# Designing an antibody Fv against ribosomal protein bS20

The target is small ribosomal subunit protein bS20 from Puia dinghuensis.

Target sequence: MANHKATKKDVRQAEKRRDRNRYYGKTTRNAIRDLRAIKEQKEAGEKMPEVASMIDKLAKKGVIHKNKAANLKSKLARKVNSLAAAK

Starting Fv: VH: QVQLVQSGAEVKKPGSSVKVSCKASGGPYPPPRIGWVRQAPGQGLEWVGSVSMILGVANYARKFQGRVTITADKSSNIAYMELTSLRFEDTAVYYCARVEATYDKEDDENVPSYIDVWGQGTTVTVSS VL: QSALTQPPSASGSPGQSVTISCTGTYNNVGYPGPVSWYQQHAGKVPKLMIFEDSKRASGVPDRFSGSKSGNTASLTVSGLQAEDEADYYCSSYDRSTRRIVFGGGTKLTVL

Here is the predicted structure of the unmutated complex.
Amino acid sequence: MANHKATKKDVRQAEKRRDRNRYYGKTTRNAIRDLRAIKEQKEAGEKMPEVASMIDKLAKKGVIHKNKAANLKSKLARKVNSLAAAK
Amino acid sequence: QVQLVQSGAEVKKPGSSVKVSCKASGGPYPPPRIGWVRQAPGQGLEWVGSVSMILGVANYARKFQGRVTITADKSSNIAYMELTSLRFEDTAVYYCARVEATYDKEDDENVPSYIDVWGQGTTVTVSS
Amino acid sequence: QSALTQPPSASGSPGQSVTISCTGTYNNVGYPGPVSWYQQHAGKVPKLMIFEDSKRASGVPDRFSGSKSGNTASLTVSGLQAEDEADYYCSSYDRSTRRIVFGGGTKLTVL
Repeated sequence: MANHKATKKDVRQAEKRRDRNRYYGKTTRNAIRDLRAIKEQKEAGEKMPEVASMIDKLAKKGVIHKNKAANLKSKLARKVNSLAAAK
Repeated sequence: QVQLVQSGAEVKKPGSSVKVSCKASGGPYPPPRIGWVRQAPGQGLEWVGSVSMILGVANYARKFQGRVTITADKSSNIAYMELTSLRFEDTAVYYCARVEATYDKEDDENVPSYIDVWGQGTTVTVSS
Repeated sequence: QSALTQPPSASGSPGQSVTISCTGTYNNVGYPGPVSWYQQHAGKVPKLMIFEDSKRASGVPDRFSGSKSGNTASLTVSGLQAEDEADYYCSSYDRSTRRIVFGGGTKLTVL
């Protein structure tokens, strides 16, 4: 009886954690795509910090490795810098 | 279960503007992207554009570029579509939509792909 | 202007099968996973039937199937029933224009 209660709690908690990580993983990937689609450097630069924070939160939660988070942020920074301010 | 509820029907004159709202409610996770699709009387479905409910960044079909603004109020889970310089041809039912993503393995990115939840539609009539 | 080409109409008798085509390019139909299909009864909101080329949406009967060959996607409705009479739209993400596009729609008549 005690083992059944602990097992059900563990399964429910694991399902909640998996659902939450899937949601945040999906929203972060969507945000990365949206940032890559911005053509104006000023707007991309304004949104970059929020996307970087989302990527860092995935790494803190263990959804992605911190090396992958660093790689993603580096690629995005190069993309944003490549837009160069236009006059 | 996520539901999309839109604002009511509008009757507008040519040259004016309309702003339609779409409130997302239900379910444990709010939609990350809301799109807009219109359908003129007797015509097919036509993509208008979408907005990220996370970043507030919008994307518009080329036909509407310059006349449409799609915005997000993230705190209330409401998306808005505003269409300006209305013409008789803009008479249509305007649907908001939950846009789901699909992984494109060739380009290694998630792309907006399909609509699994539709709003009830908002009829906009442009008449003199 | 429809980016995806569908026949304007299709018909079949009860119990038969009908196939509706949706033709585009590699960048909007041919690449893996972009195609979805919607059913719309007269005066009603569209309903998702098929997504990611061939996956059925929840609650959609298995007599509805999606397939693709080259740059042509197909919706097949087998065991045709009267309630299948509706308009059917294909849709995809066009990665060259980075926009969702729709076919012009096909009016399916059950004879």

Every structure and binding effect described here is computed rather than measured.

## CDR-H1 and CDR-H2

The first variant is H:Y29→R + H:V57→L (H: marks the heavy chain, L: the light, and no prefix the target, each numbered sequentially). H:Y29 lies against D19, R20 and Y23 and hydrogen-bonds to the R20 backbone, while H:V57 rests on I38 and K47. The variant is likely a poorer binder than the starting design, which remains the running best. It has no reliable modelled placement. An arginine beside R20 may be repelled, but either edit could be responsible.

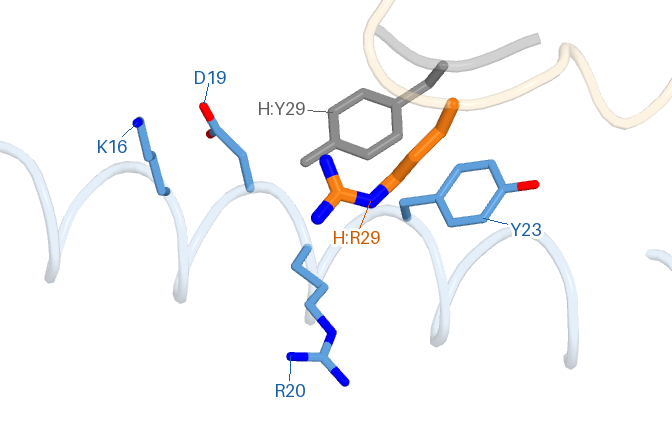
H:Y29→R near target K16, D19, R20 and Y23, with the old side chain gray, the new one orange and target residues blue. Only one of the repeated predictions is pictured each time, with dashes for its possible hydrogen bonds; only those that persist from model to model count as bonds in the text.

H:R33→L + H:S52→D changes two partners of target D34: H:R33 forms a salt bridge with it, close to the target's own R33, and H:S52 a hydrogen bond. Introduced into the running best, the pair produces a large loss in predicted binding. The pose becomes uncertain, plausibly because D34 loses a positive partner and gains a negative neighbour.

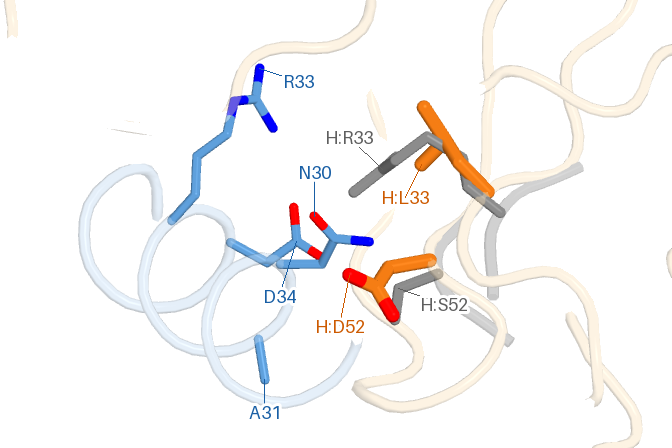
H:R33→L + H:S52→D, laid onto the earlier pose, near target N30, A31, R33 and D34.

H:Y29→T + H:L55→F replaces the tyrosine along with a leucine that contacts A31, E50 and V51 and hydrogen-bonds through its backbone to K47. Grafting these edits onto the running best greatly loosens its modelled grip. No dependable placement emerges. Threonine may cover too little surface, or phenylalanine may be too bulky.

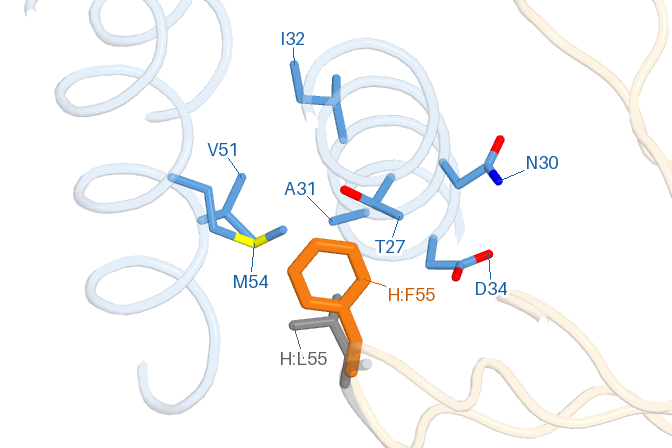
H:L55→F, laid onto the earlier pose, near target A31, D34, V51 and M54.

## CDR-H3 near target N30

H:P112→W replaces a proline that leans on target R33. The edit is predicted to be affinity-neutral and is not kept. Tryptophan lies against N30 and hydrogen-bonds to D34, perhaps just offsetting the lost contact.

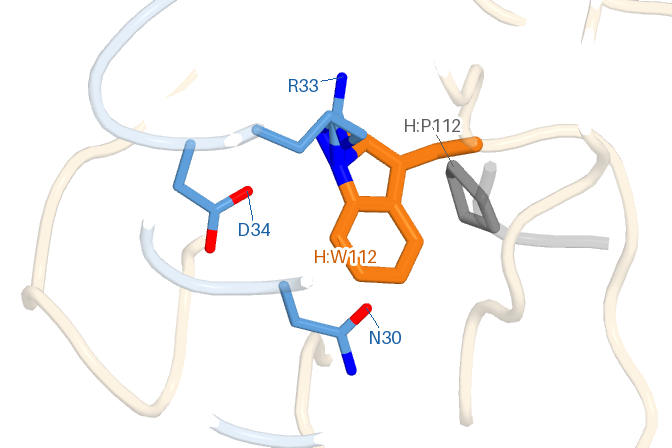
H:P112→W near target N30, R33 and D34.

H:A101→S adds a hydroxyl to a side chain that only grazes N30. In this variant the computed hold on the target is stronger, making it the running best. Serine hydrogen-bonds to N30, apparently supplying a polar partner with little added bulk.

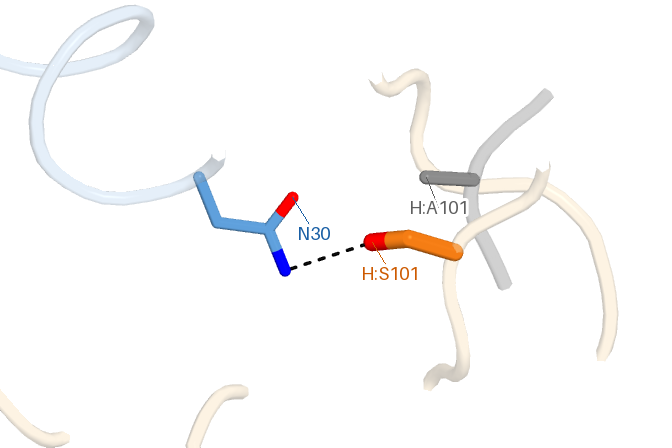
H:A101→S beside target N30.

## The faces of CDR-H2 and CDR-H1

H:S52→K lengthens a residue that now only brushes D34. The result is a large predicted loss relative to the running best. The binder finds no convincing pose. Although lysine complements the charge of D34, it may not fit here, and it adds positive charge near H:R33 and target R33.

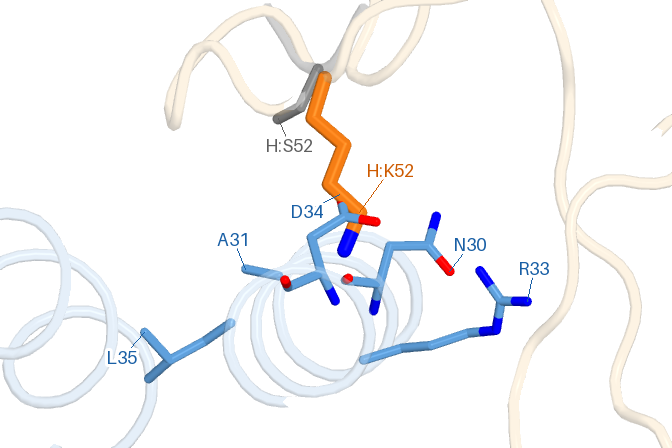
H:S52→K, laid onto the earlier pose, near target N30, R33, D34 and L35.

H:P32→N + H:S52→R alters the same serine and a proline resting on T27. This is likely a far poorer binder than the running best. Its placement is unresolved. The lysine result makes arginine a suspect, though the asparagine's share is unknown.

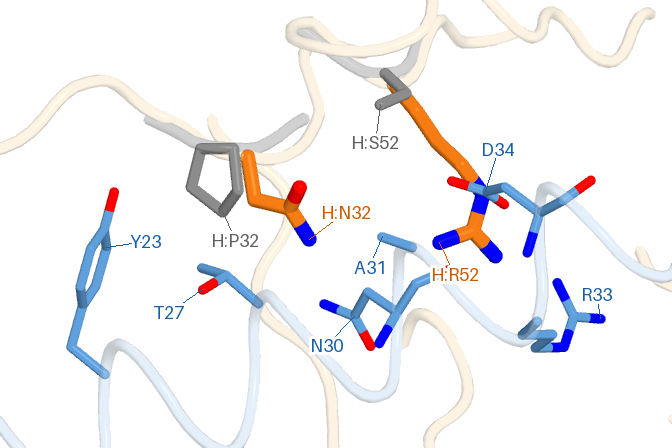
H:P32→N + H:S52→R, laid onto the earlier pose, near target Y23, T27, R33 and D34.

H:P30→V replaces a proline whose backbone hydrogen-bonds to Y23. It produces a loss in predicted binding. The bond survives, so the contacts do not explain the result; proline may help hold the loop's shape.

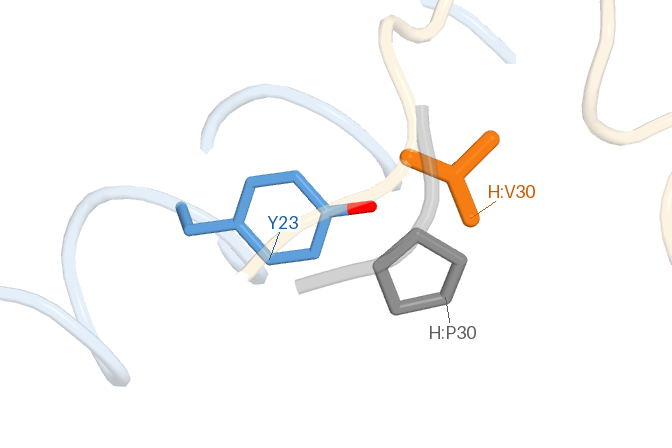
H:P30→V beside target Y23.

H:I54→L shifts the branch point of a side chain touching M54. The swap loosens the modelled grip. Leucine keeps M54 and reaches E50, but H:P32 loses contact with T27. Even an isomer, it seems, can disturb how neighbouring loops sit.

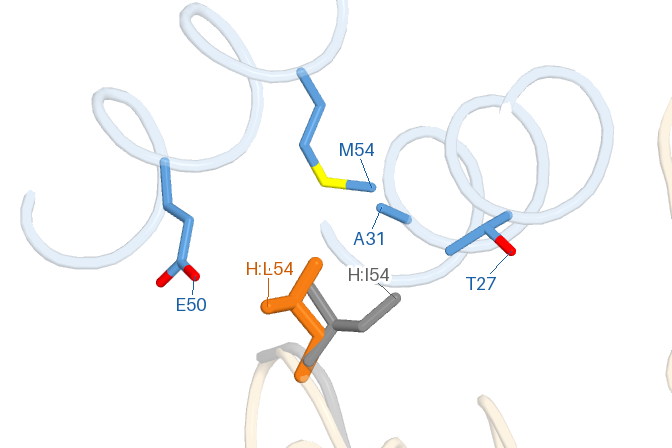
H:I54→L near target T27, A31, E50 and M54.

## Around target R29, R33 and T27

H:N110→D puts a charge on a residue lying against R29. The edit is predicted to enhance affinity and joins H:A101→S in the running best. Aspartate keeps the contact, adds a salt bridge to R29 and makes a backbone hydrogen bond to target R33. A negative charge with nearly the same shape probably suits this basic patch.

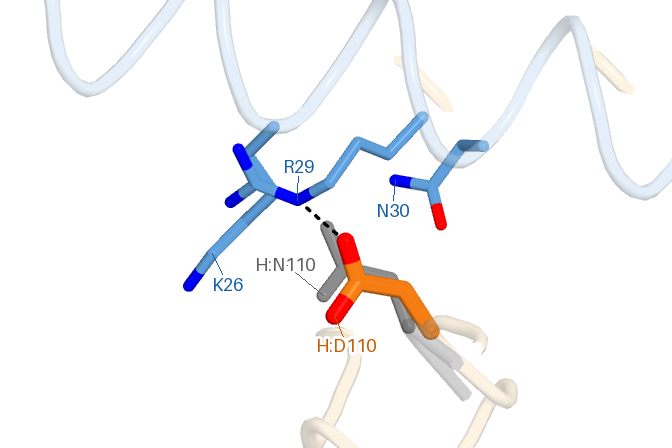
H:N110→D near target K26, R29 and N30.

L:Y93→R replaces a CDR-L3 tyrosine that hydrogen-bonds to target R33. The computed hold is essentially unchanged, and the edit is not kept. Arginine makes no lasting target contact, while H:I54 gains T27 and H:V111 gains target R33. These may compensate, or the tyrosine's bond may matter little.

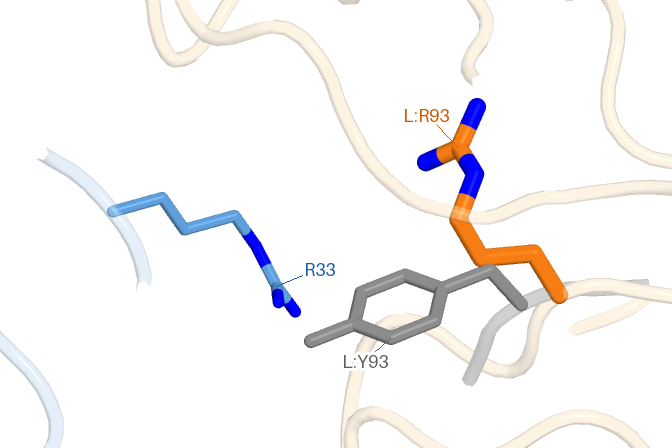
L:Y93→R near target R33.

H:P32→R + H:P112→D replaces two prolines, the first resting on T27 and the second now only skimming target R33. The result is a predicted gain, and both edits enter the running best. H:R32 stretches along Y23, K26 and T27, despite sharing the charge of K26, and H:D112 forms a salt bridge with target R33. Elsewhere, H:I54 gains T27, H:L55 trades E50 for D34 and L35, and H:E109 loses its contact and salt bridge with target R33. Broader packing may contribute, but neither edit can be credited alone.

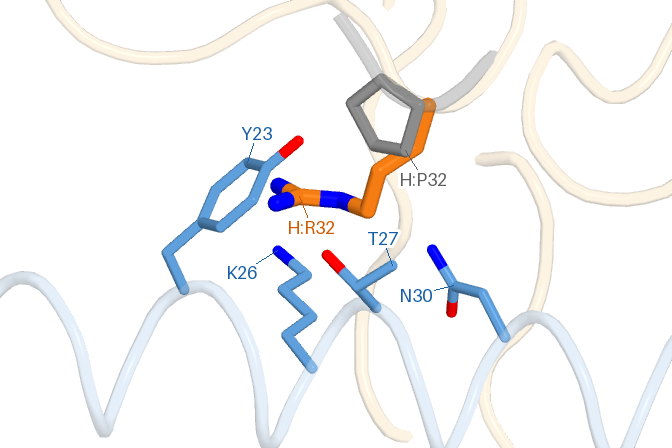
H:P32→R near target Y23, K26, T27 and N30.

H:D112→N removes the charge from that new salt bridge to target R33. The variant is likely on par with the running best, so aspartate stays. Asparagine hydrogen-bonds to the same arginine, and H:E109 touches it again. A charge at this position appears dispensable.

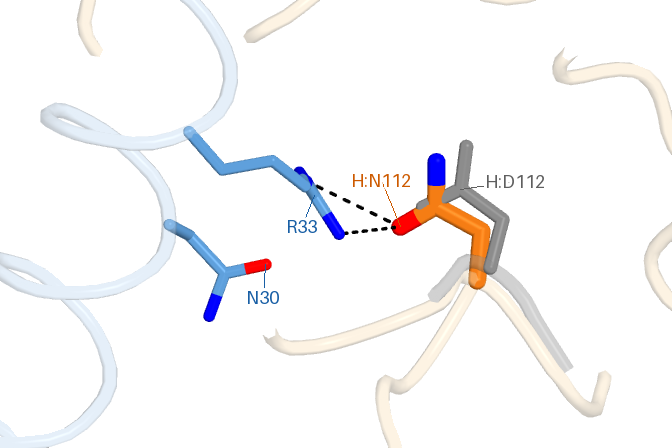
H:D112→N near target N30 and R33.

## CDR-H2 and its CDR-H3 neighbours

H:S52→R + H:D110→E changes the serine at the edge of D34 and the aspartate that pairs with R29 and bonds through its backbone to target R33. Together they produce a large loss in predicted binding. No trustworthy pose remains. Every replacement of H:S52 has accompanied a steep drop, which suggests limited room there and leaves the glutamate's own effect unknown.

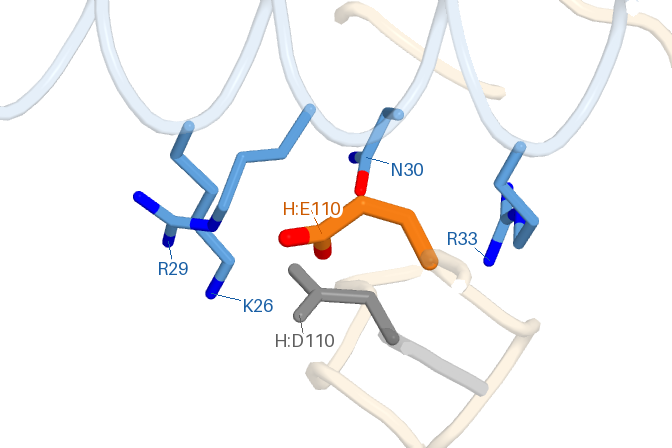
H:D110→E, laid onto the earlier pose, near target K26, R29, N30 and R33.

H:L55→R replaces a leucine now nestled among A31, D34, L35 and V51, its backbone bonded to K47. This edit sharply loosens the modelled grip. The binder cannot be placed with confidence, probably because a long, charged side chain fits poorly in a largely nonpolar site.

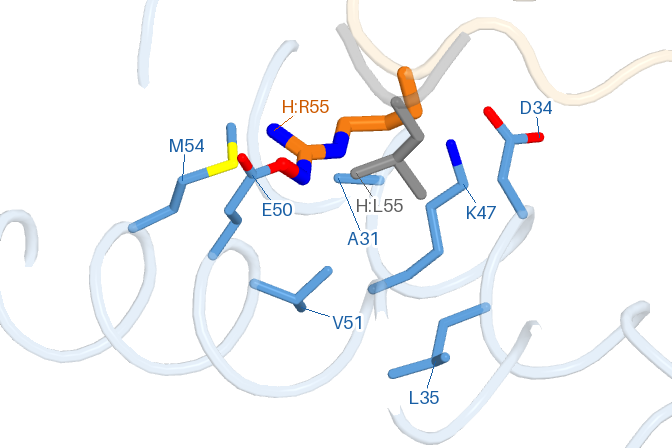
H:L55→R near target A31, D34, L35, K47 and V51.

H:L55→Q + H:V57→N puts amides in place of that leucine and the valine resting on I38. The pair is predicted to reduce affinity greatly. Glutamine keeps A31 and the backbone bond to K47 but loses D34, L35 and V51. Asparagine makes only glancing contact with D34, I38 and E43, and the salt bridge from H:E100 to K26 disappears. Lost hydrophobic packing is a likely cause, though the two edits are not separated.

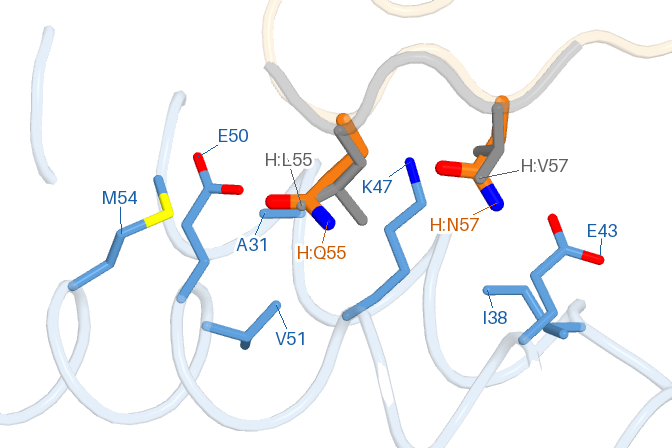
H:L55→Q + H:V57→N near target A31, I38, E43, K47 and V51.

## What the target wants from a binder

The best design overall carries H:P32→R + H:A101→S + H:N110→D + H:P112→D. It is predicted to bind far better than the start, with a confidently modelled interface.

Final Fv: VH: QVQLVQSGAEVKKPGSSVKVSCKASGGPYPPRRIGWVRQAPGQGLEWVGSVSMILGVANYARKFQGRVTITADKSSNIAYMELTSLRFEDTAVYYCARVESTYDKEDDEDVDSYIDVWGQGTTVTVSS VL: QSALTQPPSASGSPGQSVTISCTGTYNNVGYPGPVSWYQQHAGKVPKLMIFEDSKRASGVPDRFSGSKSGNTASLTVSGLQAEDEADYYCSSYDRSTRRIVFGGGTKLTVL

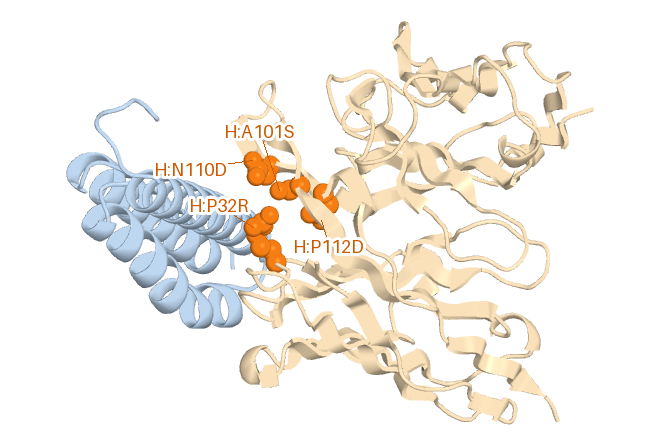
The final complex, with the target pale blue, the binder pale orange and the side chains that differ from the start as orange spheres.

Along the target's stretch from K26 to R33, the predictions favor compact polar and acidic partners in CDR-H3: serine at H:101 for N30 and aspartate at H:110 for R29, alongside H:E100, which pairs with K26. Position H:112 is more tolerant, with aspartate and asparagine serving target R33 about equally.

On the patch formed by A31, L35, I38, V51 and M54, they favor the original aliphatic side chains of H:I54, H:L55 and H:V57. In CDR-H1, the favored design keeps the aromatic H:Y29 against R20 and Y23, proline at H:30 and H:R33 paired with D34, and lays H:R32 along Y23, K26 and T27. Framework H:K74 adds a salt bridge to E50. Of these positions, only H:30, H:54 and H:55 were edited alone.

The predictions argue against larger or charged residues at H:52, against replacing H:L55, especially with arginine, and against valine at H:30 or leucine at H:54. An opposite charge nearby is not enough: the side chain apparently has to fit the space as well.